The target was a DUF3892 domain-containing protein, possibly a single domain of it, with this sequence: MMSYQITHIRLSSPATSSEHITHVRLSTGQEQTVADVVKSIDSKCEYFYTTYFESRVTVESVHPVGRPAYIRTKGNSLTRDNLLSLPRF

The starting binder was a nanobody of 118 residues: QVQLVESGGGLVQAGGSLRLSCAASGSISDIFAMGWYRQAPGKERELVAAILVSNGDTYYADSVKGRFTISRDNAKNTVYLQMNSLKPEDTAVYYCAAKDLITLEIYWGQGTQVTVSS

Predicted complex (target, then binder):
Amino acid sequence: MMSYQITHIRLSSPATSSEHITHVRLSTGQEQTVADVVKSIDSKCEYFYTTYFESRVTVESVHPVGRPAYIRTKGNSLTRDNLLSLPRF
Amino acid sequence: QVQLVESGGGLVQAGGSLRLSCAASGSISDIFAMGWYRQAPGKERELVAAILVSNGDTYYADSVKGRFTISRDNAKNTVYLQMNSLKPEDTAVYYCAAKDLITLEIYWGQGTQVTVSS
């Protein structure tokens, strides 16, 4: 099982939603498009990030009807420490 | 390695104010979050306040919300905790903490005592 840490995000501007994430950067320095991330998650790769003092917050793919797939924090219980808090690149 | 040095603790009367400082040094380029924990005698260490380096977002425990303010200076190596309207219940050792974004390690200061007398 492959597990990847997202450290930075790029959003389409202006952005207030995880739907607007276009790219991620991993702890390895590798950059991926959100489409690549979704494909990897759908193929059972794990993606996670960290915020404040939590070590690991899981990322999930979302497949809305009639719109492009995107990524978000798995489960809304972690919205305070959400993906949008990561540094931009 | 990251070193954290706290200062600003002391004895203060209830209703008074103190300002804690925490200076970070060493391998600090990947520090993502900084914050303050406190531990009173016989109690578990609790997170009091935190700030994200990337965007300045803050977190406060309910017990201090509205009374304490965390901030980071323009040099980006020092965080402060302004503690106003202090209560005897705020008496504790306060620890600065910092988290590395890449390694996920948490670094701790040695602590500074805050004592609030009635």

The site lay mostly on two loops of the target, one running from T50 to S55 and the other around P87, with Q5 and T7 on a strand. Target Y52 met the nanobody's CDR1 and CDR2. Target F53 sat among Y37 and L47 of the framework, A50 of CDR2, and A97, K99 and I106 of CDR3, while another part of CDR3 reached the strand.

Residues are numbered sequentially along each chain, without an antibody numbering scheme, and every edit was made in the nanobody. All structures and binding effects described here were computed, and none was measured.

The first candidate, I106F in CDR3, came out far behind the starting design in the prediction. The isoleucine had rested against target F53, and with phenylalanine there the model could not place the binder reliably. Two aromatic rings can pack well together, but F53 already had close neighbors, and there was probably no room for another ring.

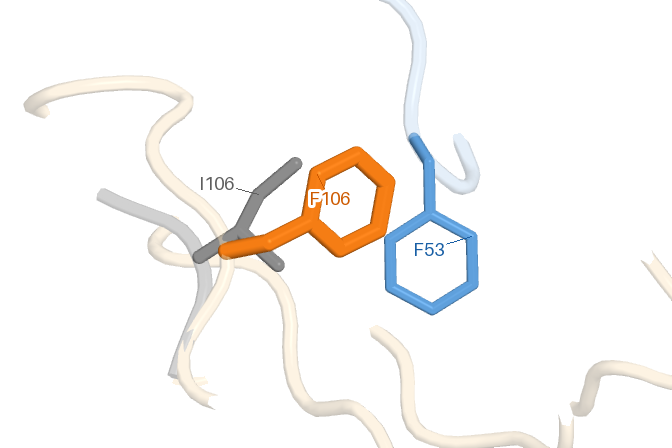
I106F laid onto the earlier design's pose near target F53, with the old side chain gray, the new one orange and the target's residues blue. The close-ups each come from a single predicted structure, whose polar contacts are dashed; the description keeps to bonds found in a majority of the models.

L101P, also in CDR3, was a much poorer predicted binder than the starting design. The leucine had lain against target T7 and P87 while its backbone formed a hydrogen bond with target Q5. The proline variant had no dependable pose. Proline lacks an amide hydrogen, restricts the backbone and has less reach than leucine, and any of these could have disturbed this part of the loop.

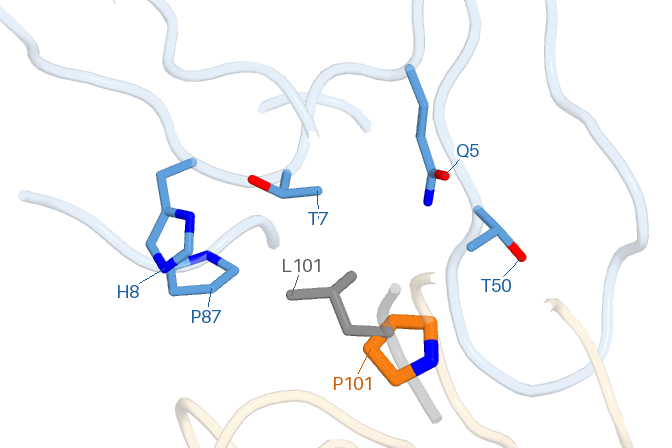
L101P with target Q5, T7, H8, T50 and P87.

N55T in CDR2 scored about level with the starting design. The asparagine had only grazed target L84 and S85, at the edge of the site, and threonine settled against S85. Exchanging one small polar side chain for another apparently added too little to matter, and the edit was not kept.

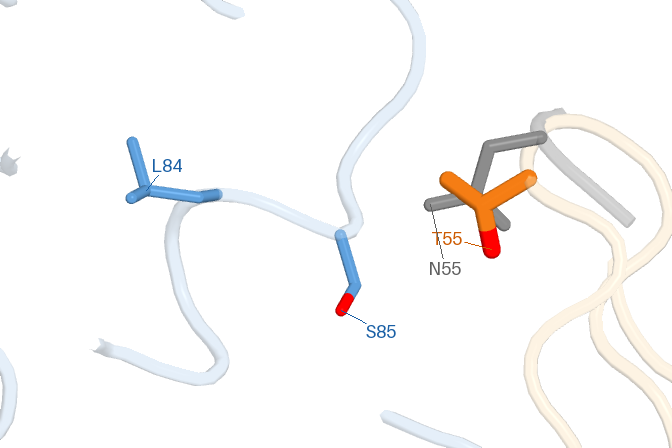
N55T beside target L84 and S85.

With K99L in CDR3, predicted binding was essentially unchanged. The lysine had leaned on target F53 and formed hydrogen bonds with target T50 and the backbone of F53 and E54. Leucine kept the packing on F53 and gave up the bonds. This suggested that the lysine's hydrocarbon stem did much of the work, or that small packing gains elsewhere made up the difference. The lysine stayed.

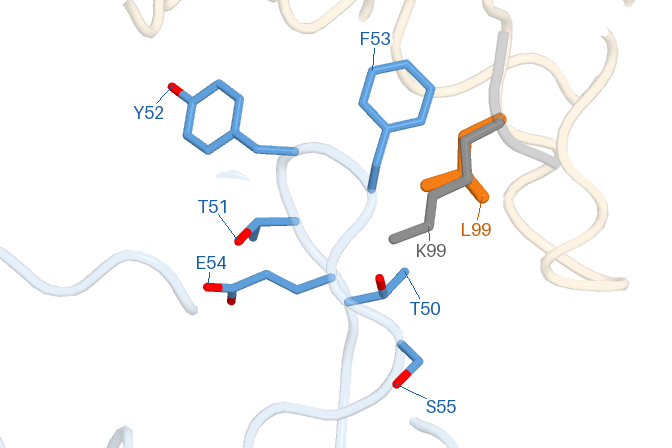
K99L with the target loop from T50 to S55.

Y59K in CDR2 came out ahead in the prediction and became the best design so far. Both tyrosine and lysine lay against target Y52, since a lysine's long stem can also cover an aromatic ring. Elsewhere, binder K99 gained packing on target T50 and binder L104 on target Q5, while binder F32 drew away from target L86 and P87. These scattered shifts did not clearly explain the gain.

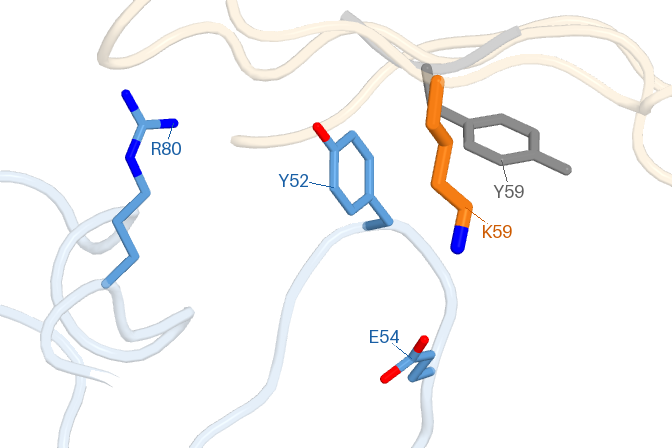
Y59K with target Y52, E54 and R80.

F32H in CDR1, added to Y59K, was computed to be favorable and was carried forward too. Phenylalanine had touched target T50 and T51, whereas histidine touched only T50. Binder K99 also changed partners, trading its hydrogen bonds with target T50 and the E54 backbone for one with target S55. A smaller, more polar ring may have suited the threonine-lined surface, although the contacts alone left the reason uncertain.

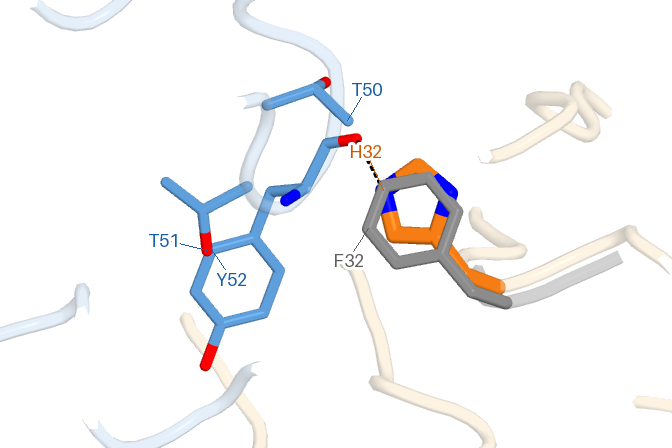
F32H beside target T50, T51 and Y52.

N55F made the nanobody more likely to bind, by the model, and joined Y59K and F32H in the best design so far. Where asparagine had only brushed target S85, phenylalanine lay against both S85 and R88. Binder D57 gained a hydrogen bond to target S85 as binder S54 lost its bond to that residue's backbone. An aromatic face pairs well with arginine, and reaching R88, which threonine had not done, plausibly accounted for the improvement.

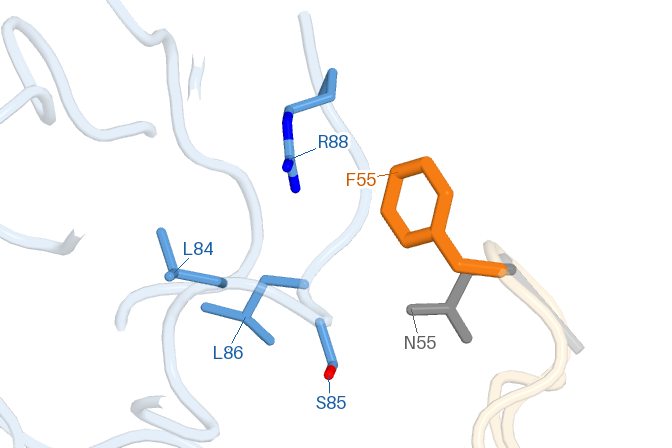
N55F with target L84, S85, L86 and R88.

L52W in CDR2 scored far below the best design so far. Leucine had simply packed against target Y52. Tryptophan kept that contact, spread onto target T51 and S85, and formed a hydrogen bond with the S85 backbone. However, binder D57 lost both a salt bridge with target R80 and its bond to S85, and binder L47 came off target F53. The bulky ring seemed to make its own contacts at the expense of more useful ones nearby.

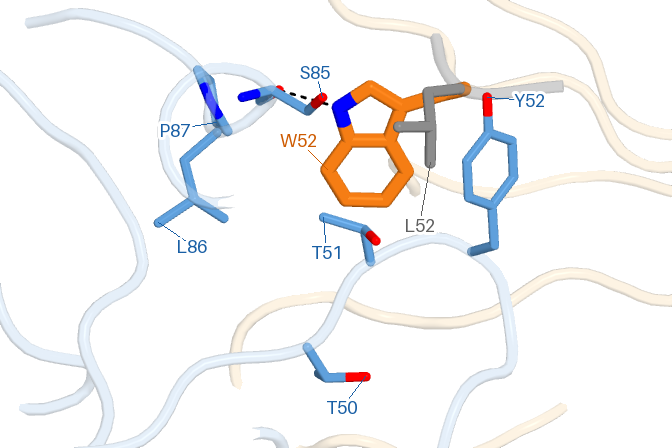
L52W among target T50, T51, Y52, S85, L86 and P87.

K99F was computed to be strongly unfavorable. The lysine had been lying against target F53 and S55, with a hydrogen bond to S55. Phenylalanine met target T51, Y52 and F53, but with the whole nanobody in a different pose. Since leucine had been tolerated here earlier, the rigid ring was a likelier cause than the loss of charge or hydrogen bonding.

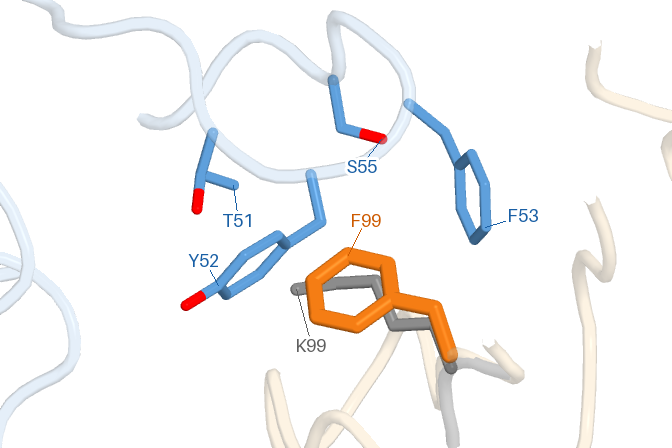
K99F with target T51, Y52, F53 and S55, the old binder laid onto the new pose.

L52I neither gained nor lost appreciably in the prediction, so leucine remained. Isoleucine rested on target Y52 just as leucine had, and binder H32 picked up a contact with target L86. The position evidently accepted a differently branched hydrophobic side chain of the same size.

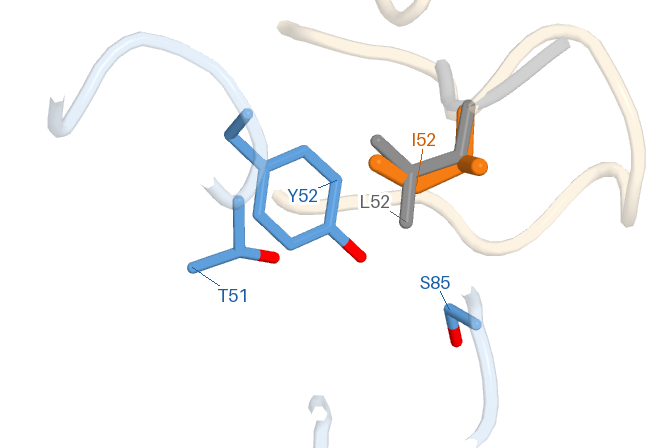
L52I near target T51, Y52 and S85.

E105K in CDR3 scored about the same as the best design so far and was not adopted. Neither glutamate nor lysine made lasting contact with the target, and the only difference was a touch between binder H32 and target T51. Even reversing a charge seemed to count for little at a position with no partner across the interface.

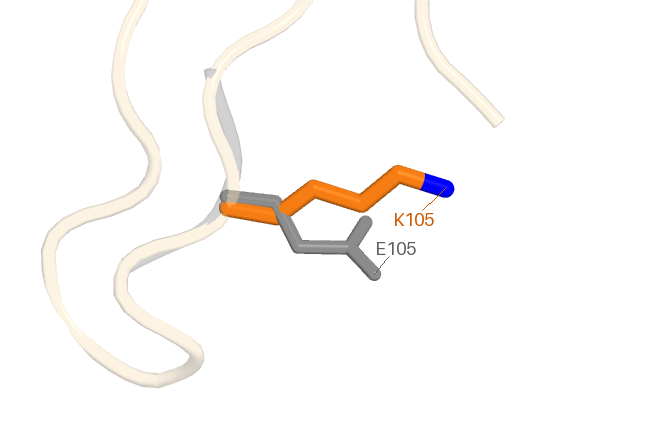
E105K, with no target residue close enough to be drawn.

S54E in CDR2 left the nanobody about as likely to bind, by the model. The serine by then only skimmed target S85 and P87, and the longer glutamate reached far enough to rest on P87. Proline offers a carboxylate neither a positive charge nor a hydrogen bond donor, which may be why the contact brought no benefit. The serine was retained.

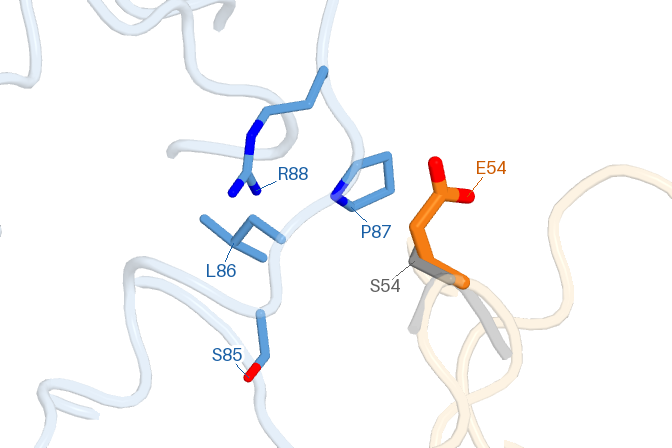
S54E beside target S85, L86, P87 and R88.

G35F, at the end of CDR1, fell far behind in the prediction. The glycine had made only glancing contact with target F53, and the phenylalanine variant yielded no trustworthy complex. Having no side chain at this position probably left the space that F53 needed, and a ring supplied by the binder would have competed for it.

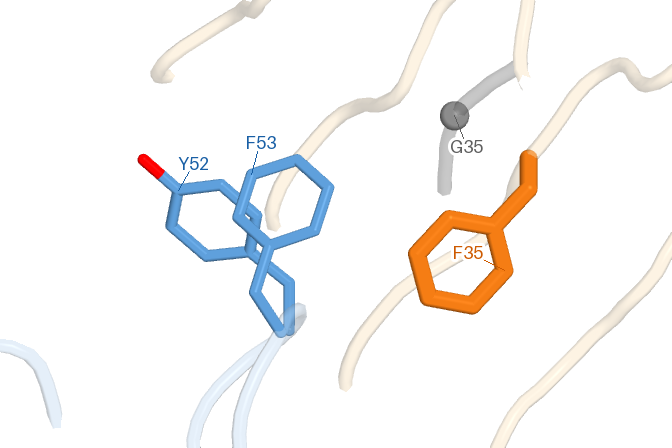
G35F near target Y52 and F53.

F55I gave a much poorer predicted binder. Isoleucine kept phenylalanine's contact with target S85 but lost the one with R88. The hydrogen bonds from binder D57 to target S85 and from binder K99 to target S55 also disappeared, and new contacts, including a salt bridge between binder K59 and target E54, did not compensate. Together with the threonine result, this suggested that the position rewarded a broad ring able to reach R88, and that being hydrophobic was not enough.

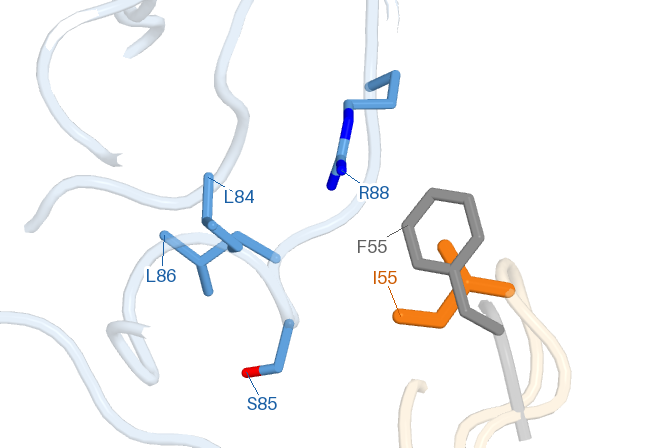
F55I with target L84, S85, L86 and R88.

G35A scored below the best design so far, though less drastically than G35F. The new methyl group packed against target F53, which glycine had hardly reached, but binder L47 and A50 both lost their contacts with that ring, and binder F55 left target S85. Even this small addition appeared to nudge F53 out of its seat, so glycine stayed.

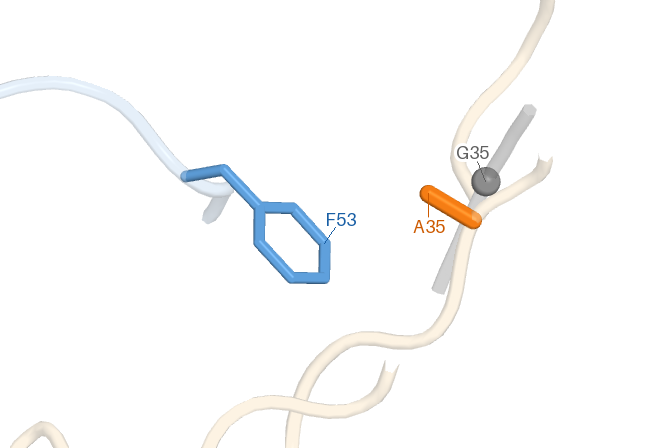
G35A next to target F53.

K59Y, which restored the original tyrosine, was computed to be roughly neutral. Either side chain lay against target Y52, and no other contacts changed. The lysine was kept, but its earlier advantage did not show once H32 and F55 were present. That advantage may have depended on the surrounding sequence, so it gave little reason to think a positive charge was required here.

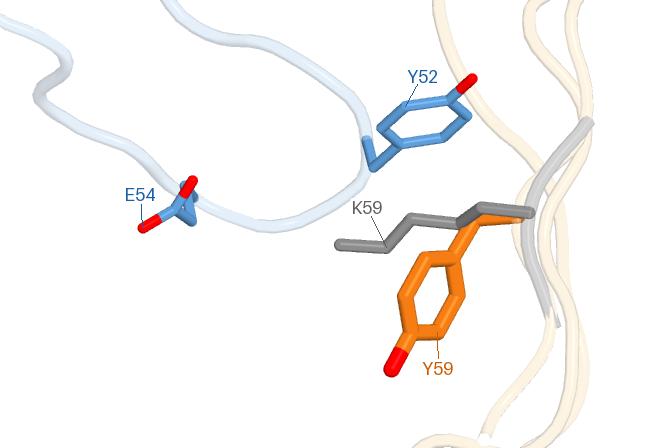
K59Y beside target Y52 and E54.

L52G made binding far less likely, by the model. It removed the side chain that had supported target Y52, and no convincing pose was found. Glycine may also have loosened the CDR2 backbone. With tryptophan unfavorable and isoleucine tolerated, the position seemed to call for a medium-sized hydrophobic residue.

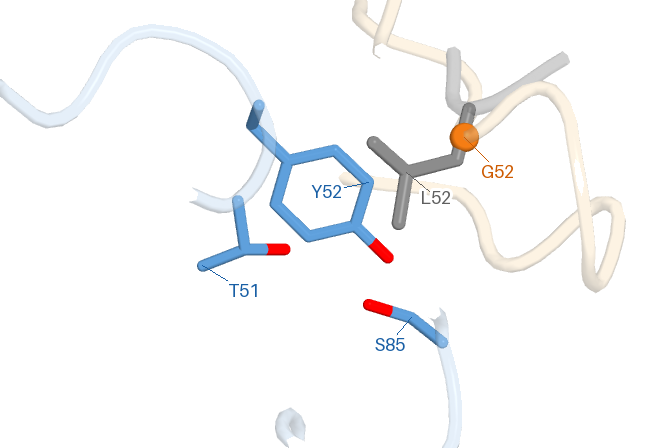
L52G near target T51, Y52 and S85.

A97F, at the base of CDR3, came out far behind in the prediction. Alanine had packed directly against target F53, and with phenylalanine the model settled on no reliable arrangement. As at binder positions 35 and 106, the likely trouble was extra bulk in the space occupied by the target's own ring.

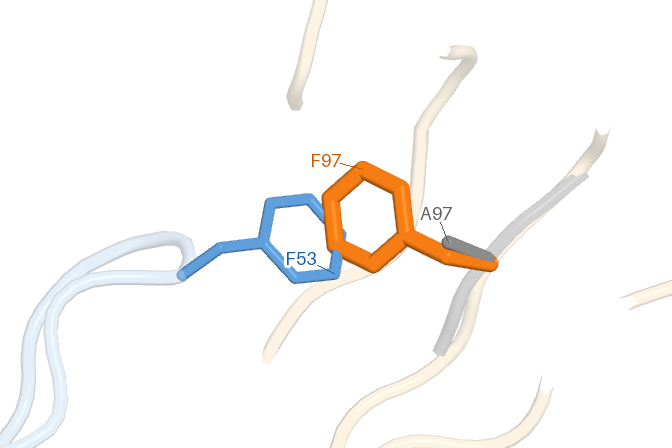
A97F laid onto the earlier design's pose near target F53.

T58G in CDR2 scored far below the best design so far. The threonine's backbone had formed a hydrogen bond with target Y52, whereas glycine scarcely met that residue. Next door, binder D57 lost its links to target R80 and S85, and hydrogen bonds regained by binder K99 did not offset the losses. Glycine has the same backbone groups but far more freedom, so threonine had probably been holding this stretch in a useful shape.

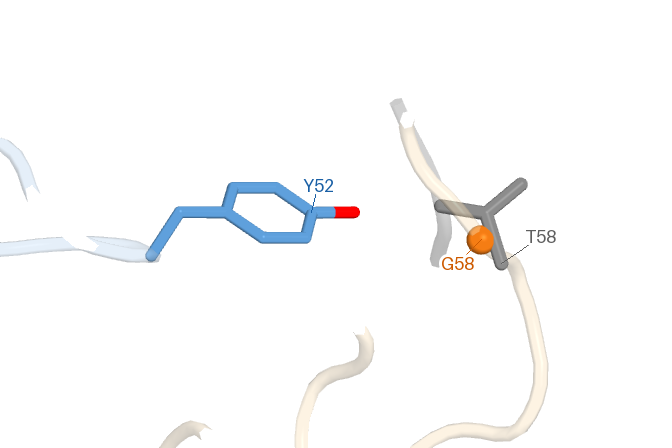
T58G beside target Y52.

The best design overall carried F32H/N55F/Y59K. It was a far better predicted binder than the starting nanobody, and its interface was modelled with confidence. Its sequence was: QVQLVESGGGLVQAGGSLRLSCAASGSISDIHAMGWYRQAPGKERELVAAILVSFGDTKYADSVKGRFTISRDNAKNTVYLQMNSLKPEDTAVYYCAAKDLITLEIYWGQGTQVTVSS

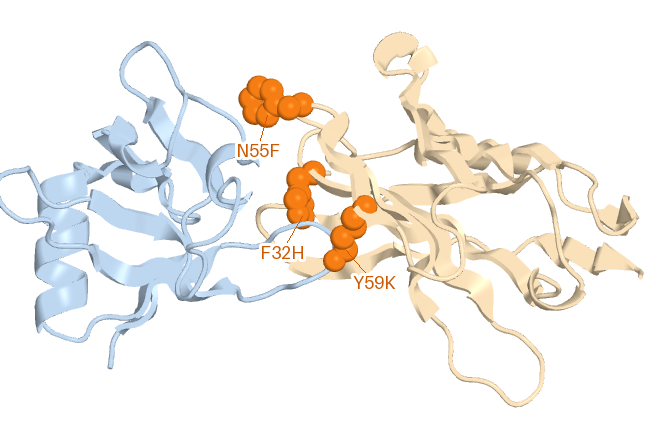
The whole final complex, with the target pale blue, the binder pale orange and the side chains that differ from the start as orange spheres.

Taken together, the predictions favored a binder that made room for the target's two aromatic residues. Target F53 sat in a pocket lined by binder Y37, L47, A50, A97, K99 and I106. That pocket did best with glycine at 35, a small residue at 97 and an aliphatic stem at 99 and 106. Target Y52 was best served by leucine or isoleucine at binder position 52 and by the backbone hydrogen bond from T58, with either lysine or tyrosine at 59.

Around that core, the predictions favored an aromatic ring at binder position 55 against target S85 and R88, an undisturbed D57 paired with target R80 and S85, and leucine at 101 against target Q5, T7 and P87. Histidine was preferred to phenylalanine at 32, although it was not among the firm contacts of the final complex. The edits tried at 54 and 105 made little difference. What the predictions disfavored was added bulk around target F53, a very large or absent side chain at binder position 52, glycine at 58 and proline at 101, and a new contact was no advantage when it displaced those already holding the site.